Swapping side chains on a nanobody against a DUF951 protein

The starting design was a 118-residue nanobody that lay across the strands and loops of a DUF951 domain-containing protein from Bacillota, using its framework as well as its three binding loops, the CDRs. Every structure and binding outcome here was computed, not measured.

Target: MRAYQKGTVIQMKKPHACGKKEWLILRTGPEIHLRCLGCGQEQWMRRSEFDKRLRRIREEDGRFVSAHAEERSTPLD

Starting design: QWQLVESGGGLVQAGGSLRLSCTASGFTGIILLMGWYRQTAGNEREWVADITRGGFPYYADSVKGRFTISRDNAKNTVYLQMNSLKPEDTAVYYCATLERYDSSGFSWGQGTPVTVSS

The predicted pose of the binder on its target:
């Protein structure tokens, strides 16, 4: 799985209730602190649960790439 | 020790504009994210906008199209251009930063009040 850290923008497998699927990592550790990049709602989840829900990570060039080897990246953004 | 220094708040009529700025004075590390939150009395701070070190901006839906965030990495400064201001934008605006090697979460400014009159 690709590495992530605080300040990384990610996509979840399912959209948030506001319809957006992009989140900002505010803090990493045993729990991951996230903020939705649509409505601003914050969440904490265990790292194991976060890793299961994580689909894509934004790279430095702005493209989202798959976080897991078995998932394909989407060449958007 | 470094600190966040905010400026640019004030009183403005609805439909008007303000430009907020915030400088991480004395900071020598890497700031991964700079942004703005706002707070009204009796409520929690509300996220407004962020900009990543790479220059990718993100906006809350309530301000999209009206506010523009930018940063000058050489000066460790973030700006919030607020256009088409509405009375509901009235709040204390807080600068917020995430530093690469700080484990404590956001660093916060003291806040700059913005009042939008009708």
């Amino acid at each position: 799985m690709r590495a992530y850290q605080k300040g990384t923008v990610i996509q979840m497998k399912k959209p948030h209730a506001c319809g957006k699927k992009e989140w900002l990592i505010l803090r990493t550790g045993p729990e991951i602190h996230l903020r939705c990049l649509g409505c601003g709602q914050e969440q904490w989840m265990r790292r194991s649960e976060f890793d299961k829900r994580l689909r894509r990570i934004r790279e430095e060039d702005g493209r989202f790439v798959s976080a897991h080897a078995e998932e394909r990246s989407t060449p958007l953004d | 020790q470094w600190q966040l220094v905010e400026s640019g708040g004030g009183l403005v009529q609805a439909g008007g504009s303000l430009r907020l700025s915030c400088t991480a004075s004395g900071f020598t590390g890497i700031i991964l994210l700079m942004g703005w939150y706002r707070q009204t009395a009796g409520n929690e701070r509300e996220w407004v906008a962020d900009i990543t070190r790479g220059g990718f901006p993100y906006y809350a839906d309530s301000v999209k199209g009206r506010f523009t965030i930018s940063r000058d990495n050489a000066k460790n400064t973030v700006y919030l251009q607020m256009n088409s201001l509405k009375p509901e934008d009235t709040a204390v605006y807080y600068c917020a930063t995430l530093e690469r090697y700080d484990s404590s979460g956001f660093s916060w400014g003291q806040g700059t009040p913005v009042t939008v009159s009708s």

Numbering runs sequentially along each chain, not by an antibody scheme. The binder's Tyr37, Trp47 and Asp50 gathered around target Arg35, while CDR2 also reached target Leu37 and Arg58. CDR1 rested against target Lys6 and Leu24, and CDR3 met target Lys6, Leu26 and Arg27. Each step made one swap in the best design so far, and only predicted improvements were kept.

The first step was Y58H in CDR2, where Tyr58 lay against target Val9 and Leu37 and hydrogen-bonded to target Arg58. Relative to the start, the swap made the nanobody a poorer predicted binder. The histidine could not be placed reliably, so no contacts explain the loss in this background.

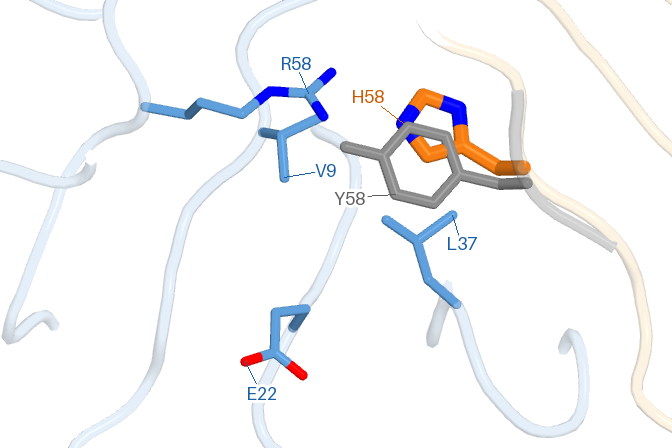
Y58H, with the old side chain in gray, the new one in orange, and target Val9, Glu22, Leu37 and Arg58 in blue. Here and below, any dashes link polar atoms that lie close in one sampled model; only those that persist from model to model count as bonds in the text.

Next came D102S in CDR3, where Asp102 had a backbone hydrogen bond with target Lys6. With serine installed, the binder was predicted to be about equivalent, and the swap was set aside. The bond survived, suggesting that it did not need the aspartate's charge.

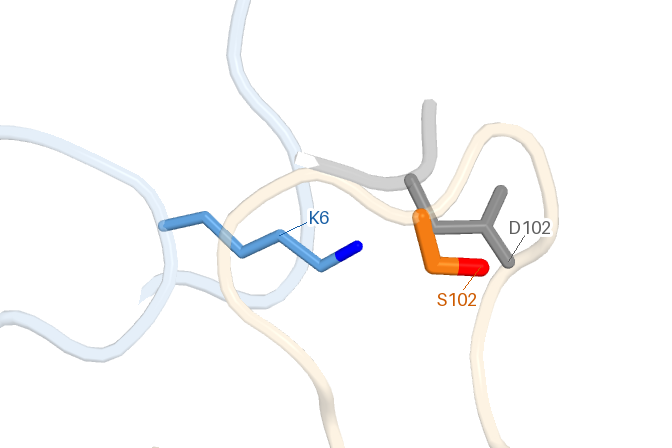
D102S beside target Lys6.

Y58D put a short acid in place of the tyrosine that touched target Val9, Leu37 and Arg58. In silico, it lowered affinity sharply. No dependable pose emerged, though aspartate plausibly lacked the reach and flat surface to cover the nonpolar Leu37.

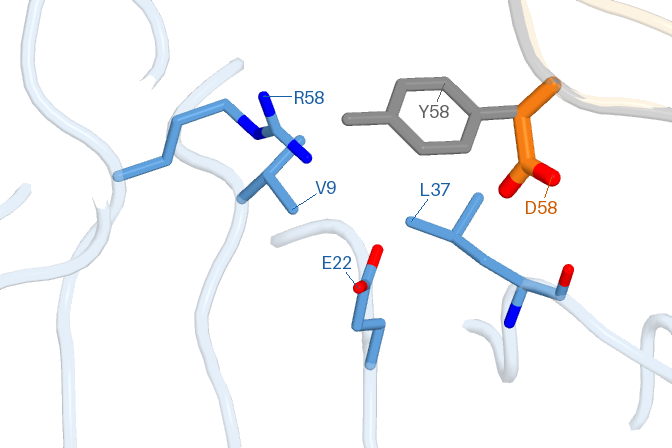
Y58D laid onto the earlier pose, with target Val9, Glu22, Leu37 and Arg58.

Also in CDR2, F56I replaced a ring that rested on target Asp61 and Gly62. The variant's predicted affinity sank below that of the start. Its placement was uncertain, but a branched side chain may lie less snugly than a flat ring on the backbone exposed at a glycine.

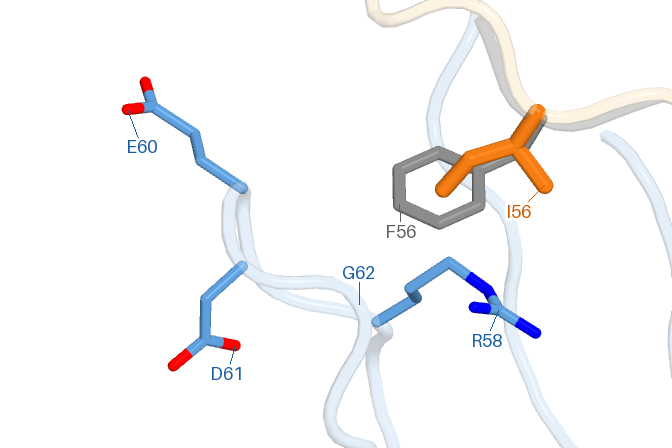
F56I laid onto the earlier pose, near target Arg58, Glu60, Asp61 and Gly62.

E99W changed a CDR3 glutamate that had a backbone hydrogen bond with target Lys6. The short version: much worse predicted binding. The model gave no trustworthy position for the tryptophan. Its bulk may have disturbed the loop, or the lost negative charge may have mattered near the lysine.

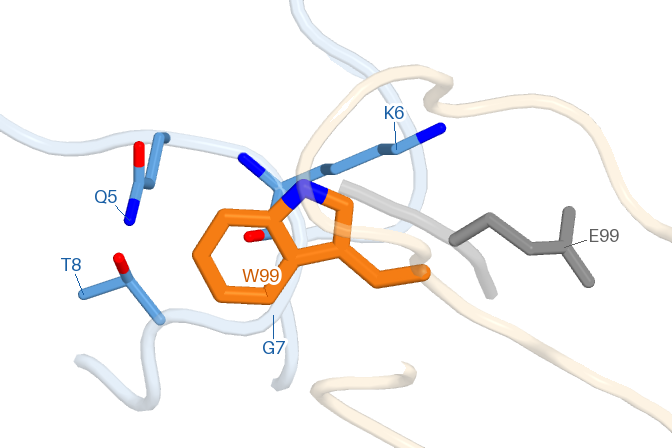
E99W laid onto the earlier pose, with target Gln5, Lys6, Gly7 and Thr8.

R100S shortened the next binder residue, an arginine that only grazed target Lys6. Compared with the start, it left an equivalent binder in the model. Serine grazed the lysine too, so this side chain probably contributed little.

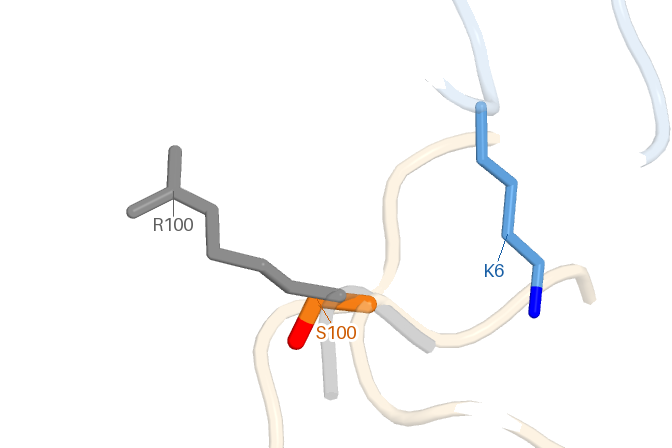
R100S next to target Lys6.

S103W enlarged a CDR3 serine that had a backbone hydrogen bond with target Arg27. With tryptophan in place, the binder was expected to perform about the same. The bond gave way to glancing contact with target Lys6 and Arg27, which suggests it was dispensable.

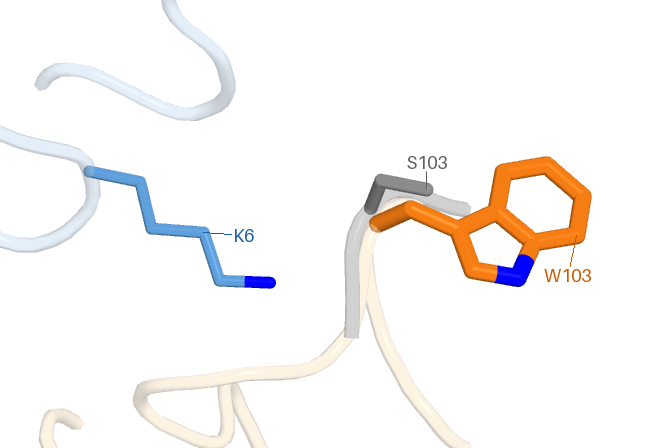
S103W shown with target Lys6.

S104A removed the hydroxyl from a CDR3 serine that just brushed target Arg27. Computed affinity was essentially unaltered. Alanine made no lasting contact with the target, as might be expected at the fringe of an interface.

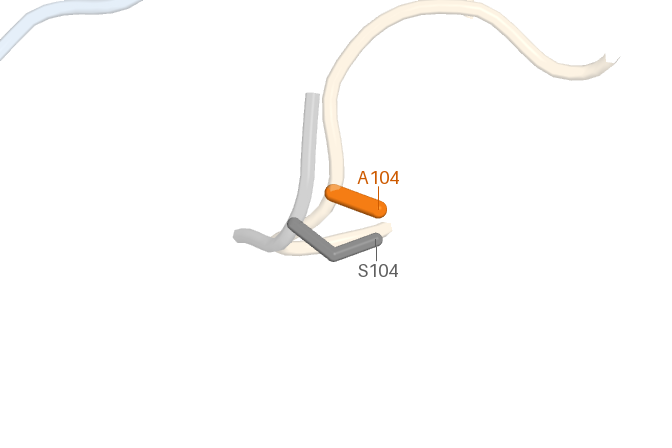
S104A, with no target residue close enough to be drawn.

D102H returned to the binder aspartate with the backbone hydrogen bond to target Lys6. This variant's modelled affinity fell below the starting level, and its pose was unresolved. Since serine had been tolerated, the larger ring is a likelier culprit than the missing charge.

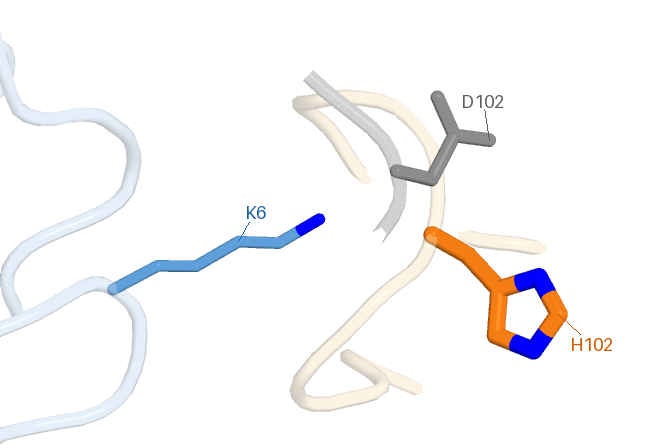
D102H alongside target Lys6.

In CDR1, L33V trimmed a leucine that sat against target Leu24. In brief, the prediction was better binding, and this became the best design so far. Val33 still met Leu24, while binder Trp47 gained contact with target Gly38 and binder Leu98 lost contact with target Leu26. The shorter hydrophobic side chain may have let the surfaces settle together more comfortably.

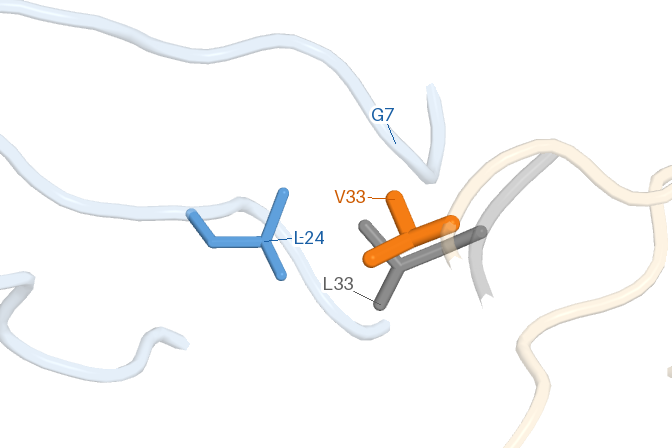
L33V with target Gly7 and Leu24.

D102S was then tried with Val33 present, where Asp102 still had its backbone bond to target Lys6. Relative to the best design so far, it gave an equivalent predicted binder and was not kept. Serine again preserved the bond, another sign that charge mattered little here.

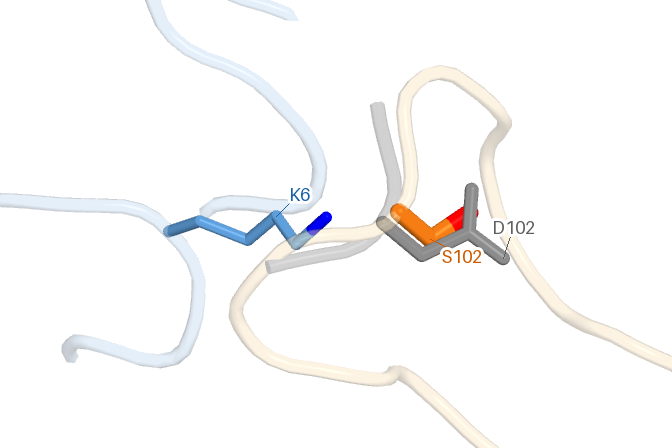
D102S in the Val33 design, beside target Lys6.

F106L replaced a CDR3 phenylalanine that leaned on target Leu26. With leucine installed, the binder was predicted to be superior, and the swap was carried forward with Val33. Leu106 only skimmed Leu26, so the contacts do not explain the gain. Perhaps a compact, branched side chain was easier to accommodate.

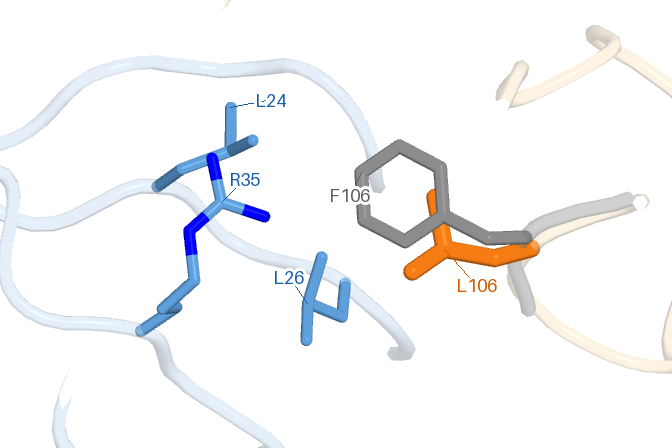
F106L among target Leu24, Leu26 and Arg35.

Y58N put a small amide where the binder's tyrosine met target Val9, Leu37 and Arg58. In silico, affinity dropped steeply. Asn58 held on to Leu37 alone. Binder Trp47 also lost target Gly38, and binder Asp61 lost a salt bridge to target Lys20. Asparagine seemed too short to serve both Leu37 and Arg58.

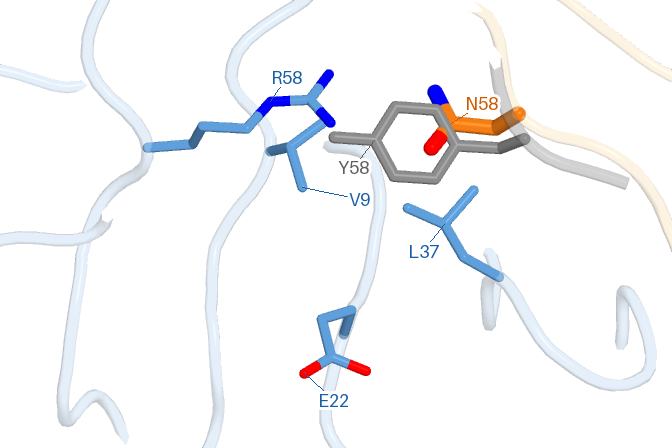
Y58N facing target Val9, Glu22, Leu37 and Arg58.

Y58H was tried on the Val33 and Leu106 design, whose tyrosine had those same contacts. The variant's predicted affinity rose above the best design so far, and His58 was kept. It gave up target Val9 but still touched Leu37 and hydrogen-bonded to Arg58. Binder Tyr37 gained a hydrogen bond to target Glu42, while Trp47 let go of target Gly38. The same swap had hurt the starting design, so its value apparently depended on Val33, Leu106 or both.

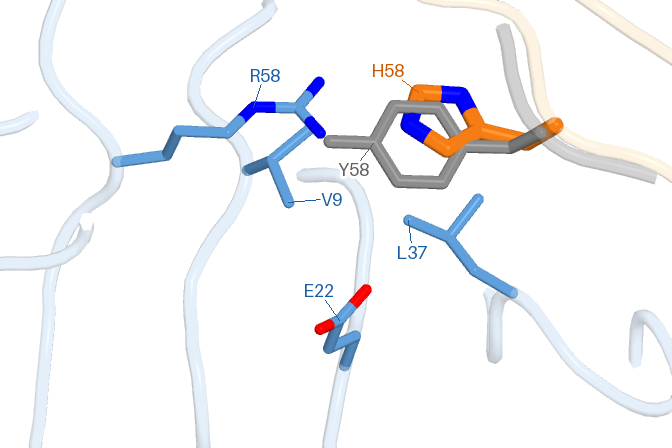
Y58H in the Val33 and Leu106 design, with target Val9, Glu22, Leu37 and Arg58.

L106M changed the binder leucine that by now sat against target Leu26. The short version was far weaker expected binding. Methionine made only faint contact with target Leu26 and Arg35. Binder Tyr37 lost its bond to target Glu42, and binder Asp61 lost its backbone bond to target Gly38. The longer, flexible chain may have shifted the whole binder.

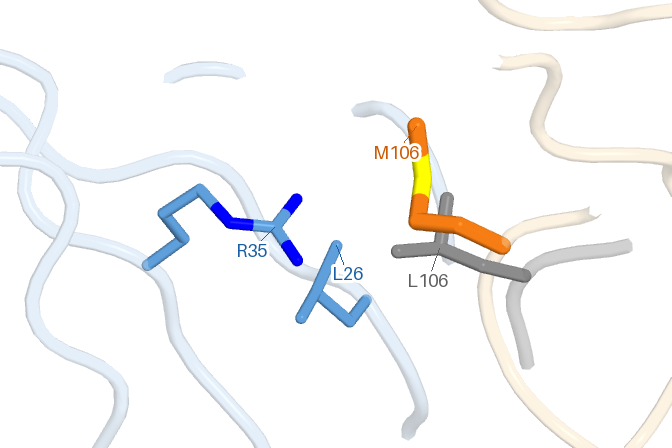
L106M near target Leu26 and Arg35.

D50I removed the CDR2 aspartate that formed a salt bridge with target Arg35. Against the best design so far, it made a far poorer binder in the model. Ile50 touched target Leu24 and Leu37, and other packing appeared nearby, but binder Trp47 lost target Arg35 and Gly40, and Tyr37 lost target Glu42. Extra nonpolar contact apparently could not make up for taking away the arginine's charged partner.

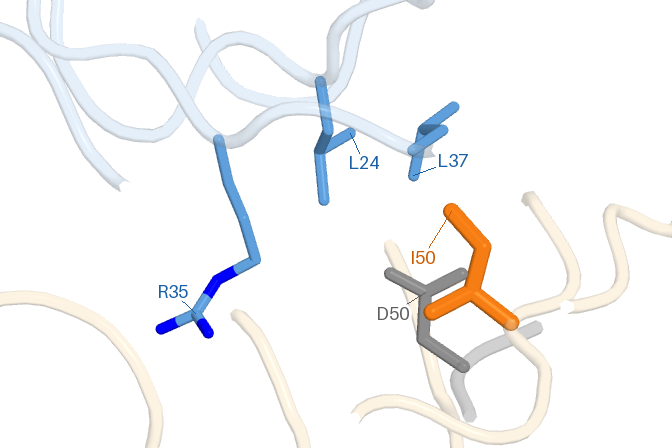
D50I with target Leu24, Arg35 and Leu37.

H58D exchanged the histidine touching target Leu37 and Arg58 for an acid. With aspartate installed, the binder was predicted to be much inferior. Asp58 kept the Leu37 contact and even formed a salt bridge with Arg58, yet the framework's hydrogen bonds to target Glu42 and Gly38 disappeared. Reaching the arginine with so short a side chain may have pulled the binder out of alignment.

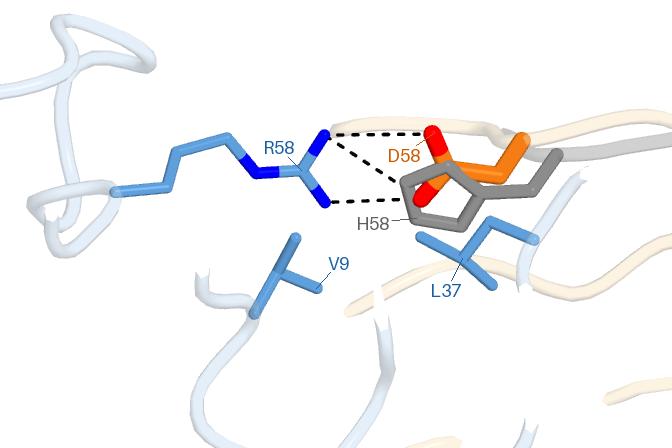
H58D beside target Val9, Leu37 and Arg58.

L98M altered a CDR3 leucine that now rested on target Lys6 and Leu26. Computed affinity went down. Methionine kept both contacts and added target Gly7, and binder Asp61 gained packing against target Gly38. However, binder Leu106 came off Leu26 and Tyr37 lost target Glu42, so the longer chain probably unsettled the surrounding fit.

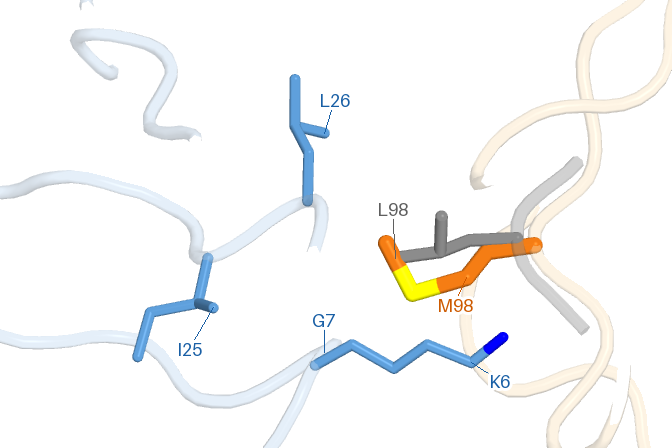
L98M among target Lys6, Gly7, Ile25 and Leu26.

H58W put a larger ring in place of the histidine that met target Leu37 and Arg58. The variant's predicted affinity sank far below the best design so far. Trp58 lay against Arg58 without the hydrogen bond and left Leu37. Binder Tyr37 gained packing on target Arg35, but the framework bonds to target Glu42 and Gly38 were lost. Tryptophan was probably too large for the site.

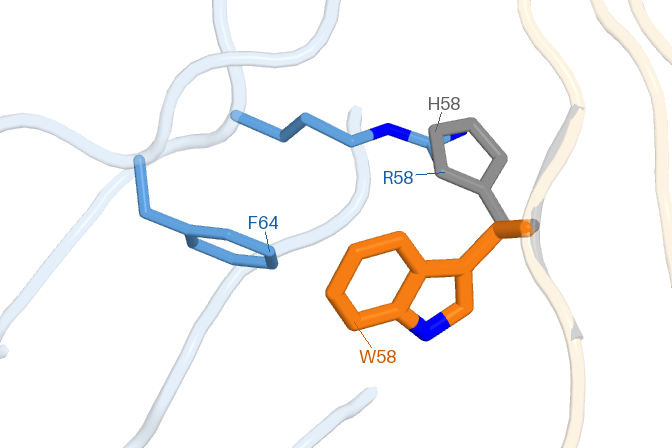
H58W with the old binder laid onto the new pose, showing target Arg58 and Phe64.

The best design overall carried L33V, Y58H and F106L. It was predicted to bind far better than the start, with moderate confidence in its modelled interface.

Final design: QWQLVESGGGLVQAGGSLRLSCTASGFTGIILVMGWYRQTAGNEREWVADITRGGFPHYADSVKGRFTISRDNAKNTVYLQMNSLKPEDTAVYYCATLERYDSSGLSWGQGTPVTVSS

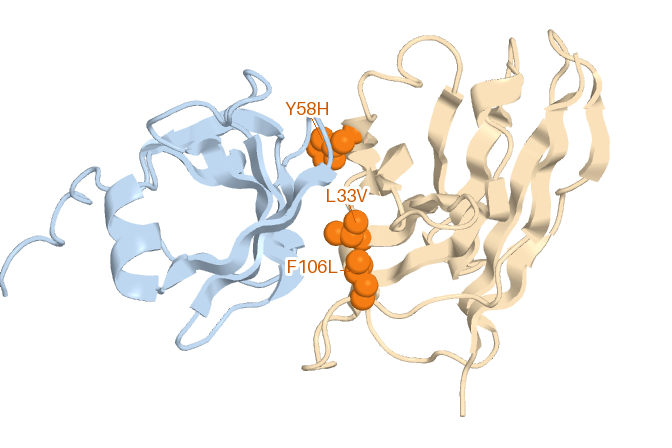
The final complex, with the target in pale blue, the binder in pale orange, and the L33V, Y58H and F106L side chains as orange spheres.

The predictions favor a binder that surrounds target Arg35 with an acid at position 50, Trp47 for packing and Tyr37 for hydrogen bonding. At binder position 58 they favor a moderately sized polar ring that touches target Leu37 and hydrogen-bonds to Arg58: histidine alongside Val33 and Leu106, but tyrosine in the starting background. Compact, branched hydrophobic residues suited target Leu24 and Leu26, with valine at binder position 33 and leucine at 98 and 106. Binder Phe56 and Glu99 also look worth keeping, though each faced only one alternative, while positions 100, 103 and 104 tolerated the swaps tried.

The predictions argue against short side chains or tryptophan at binder position 58, isoleucine at 50 or 56, methionine at 98 or 106, and bulky rings at 99 or 102. They also discourage trading the framework's hydrogen bonds to target Glu42 and Gly38 for a new local contact, even a salt bridge.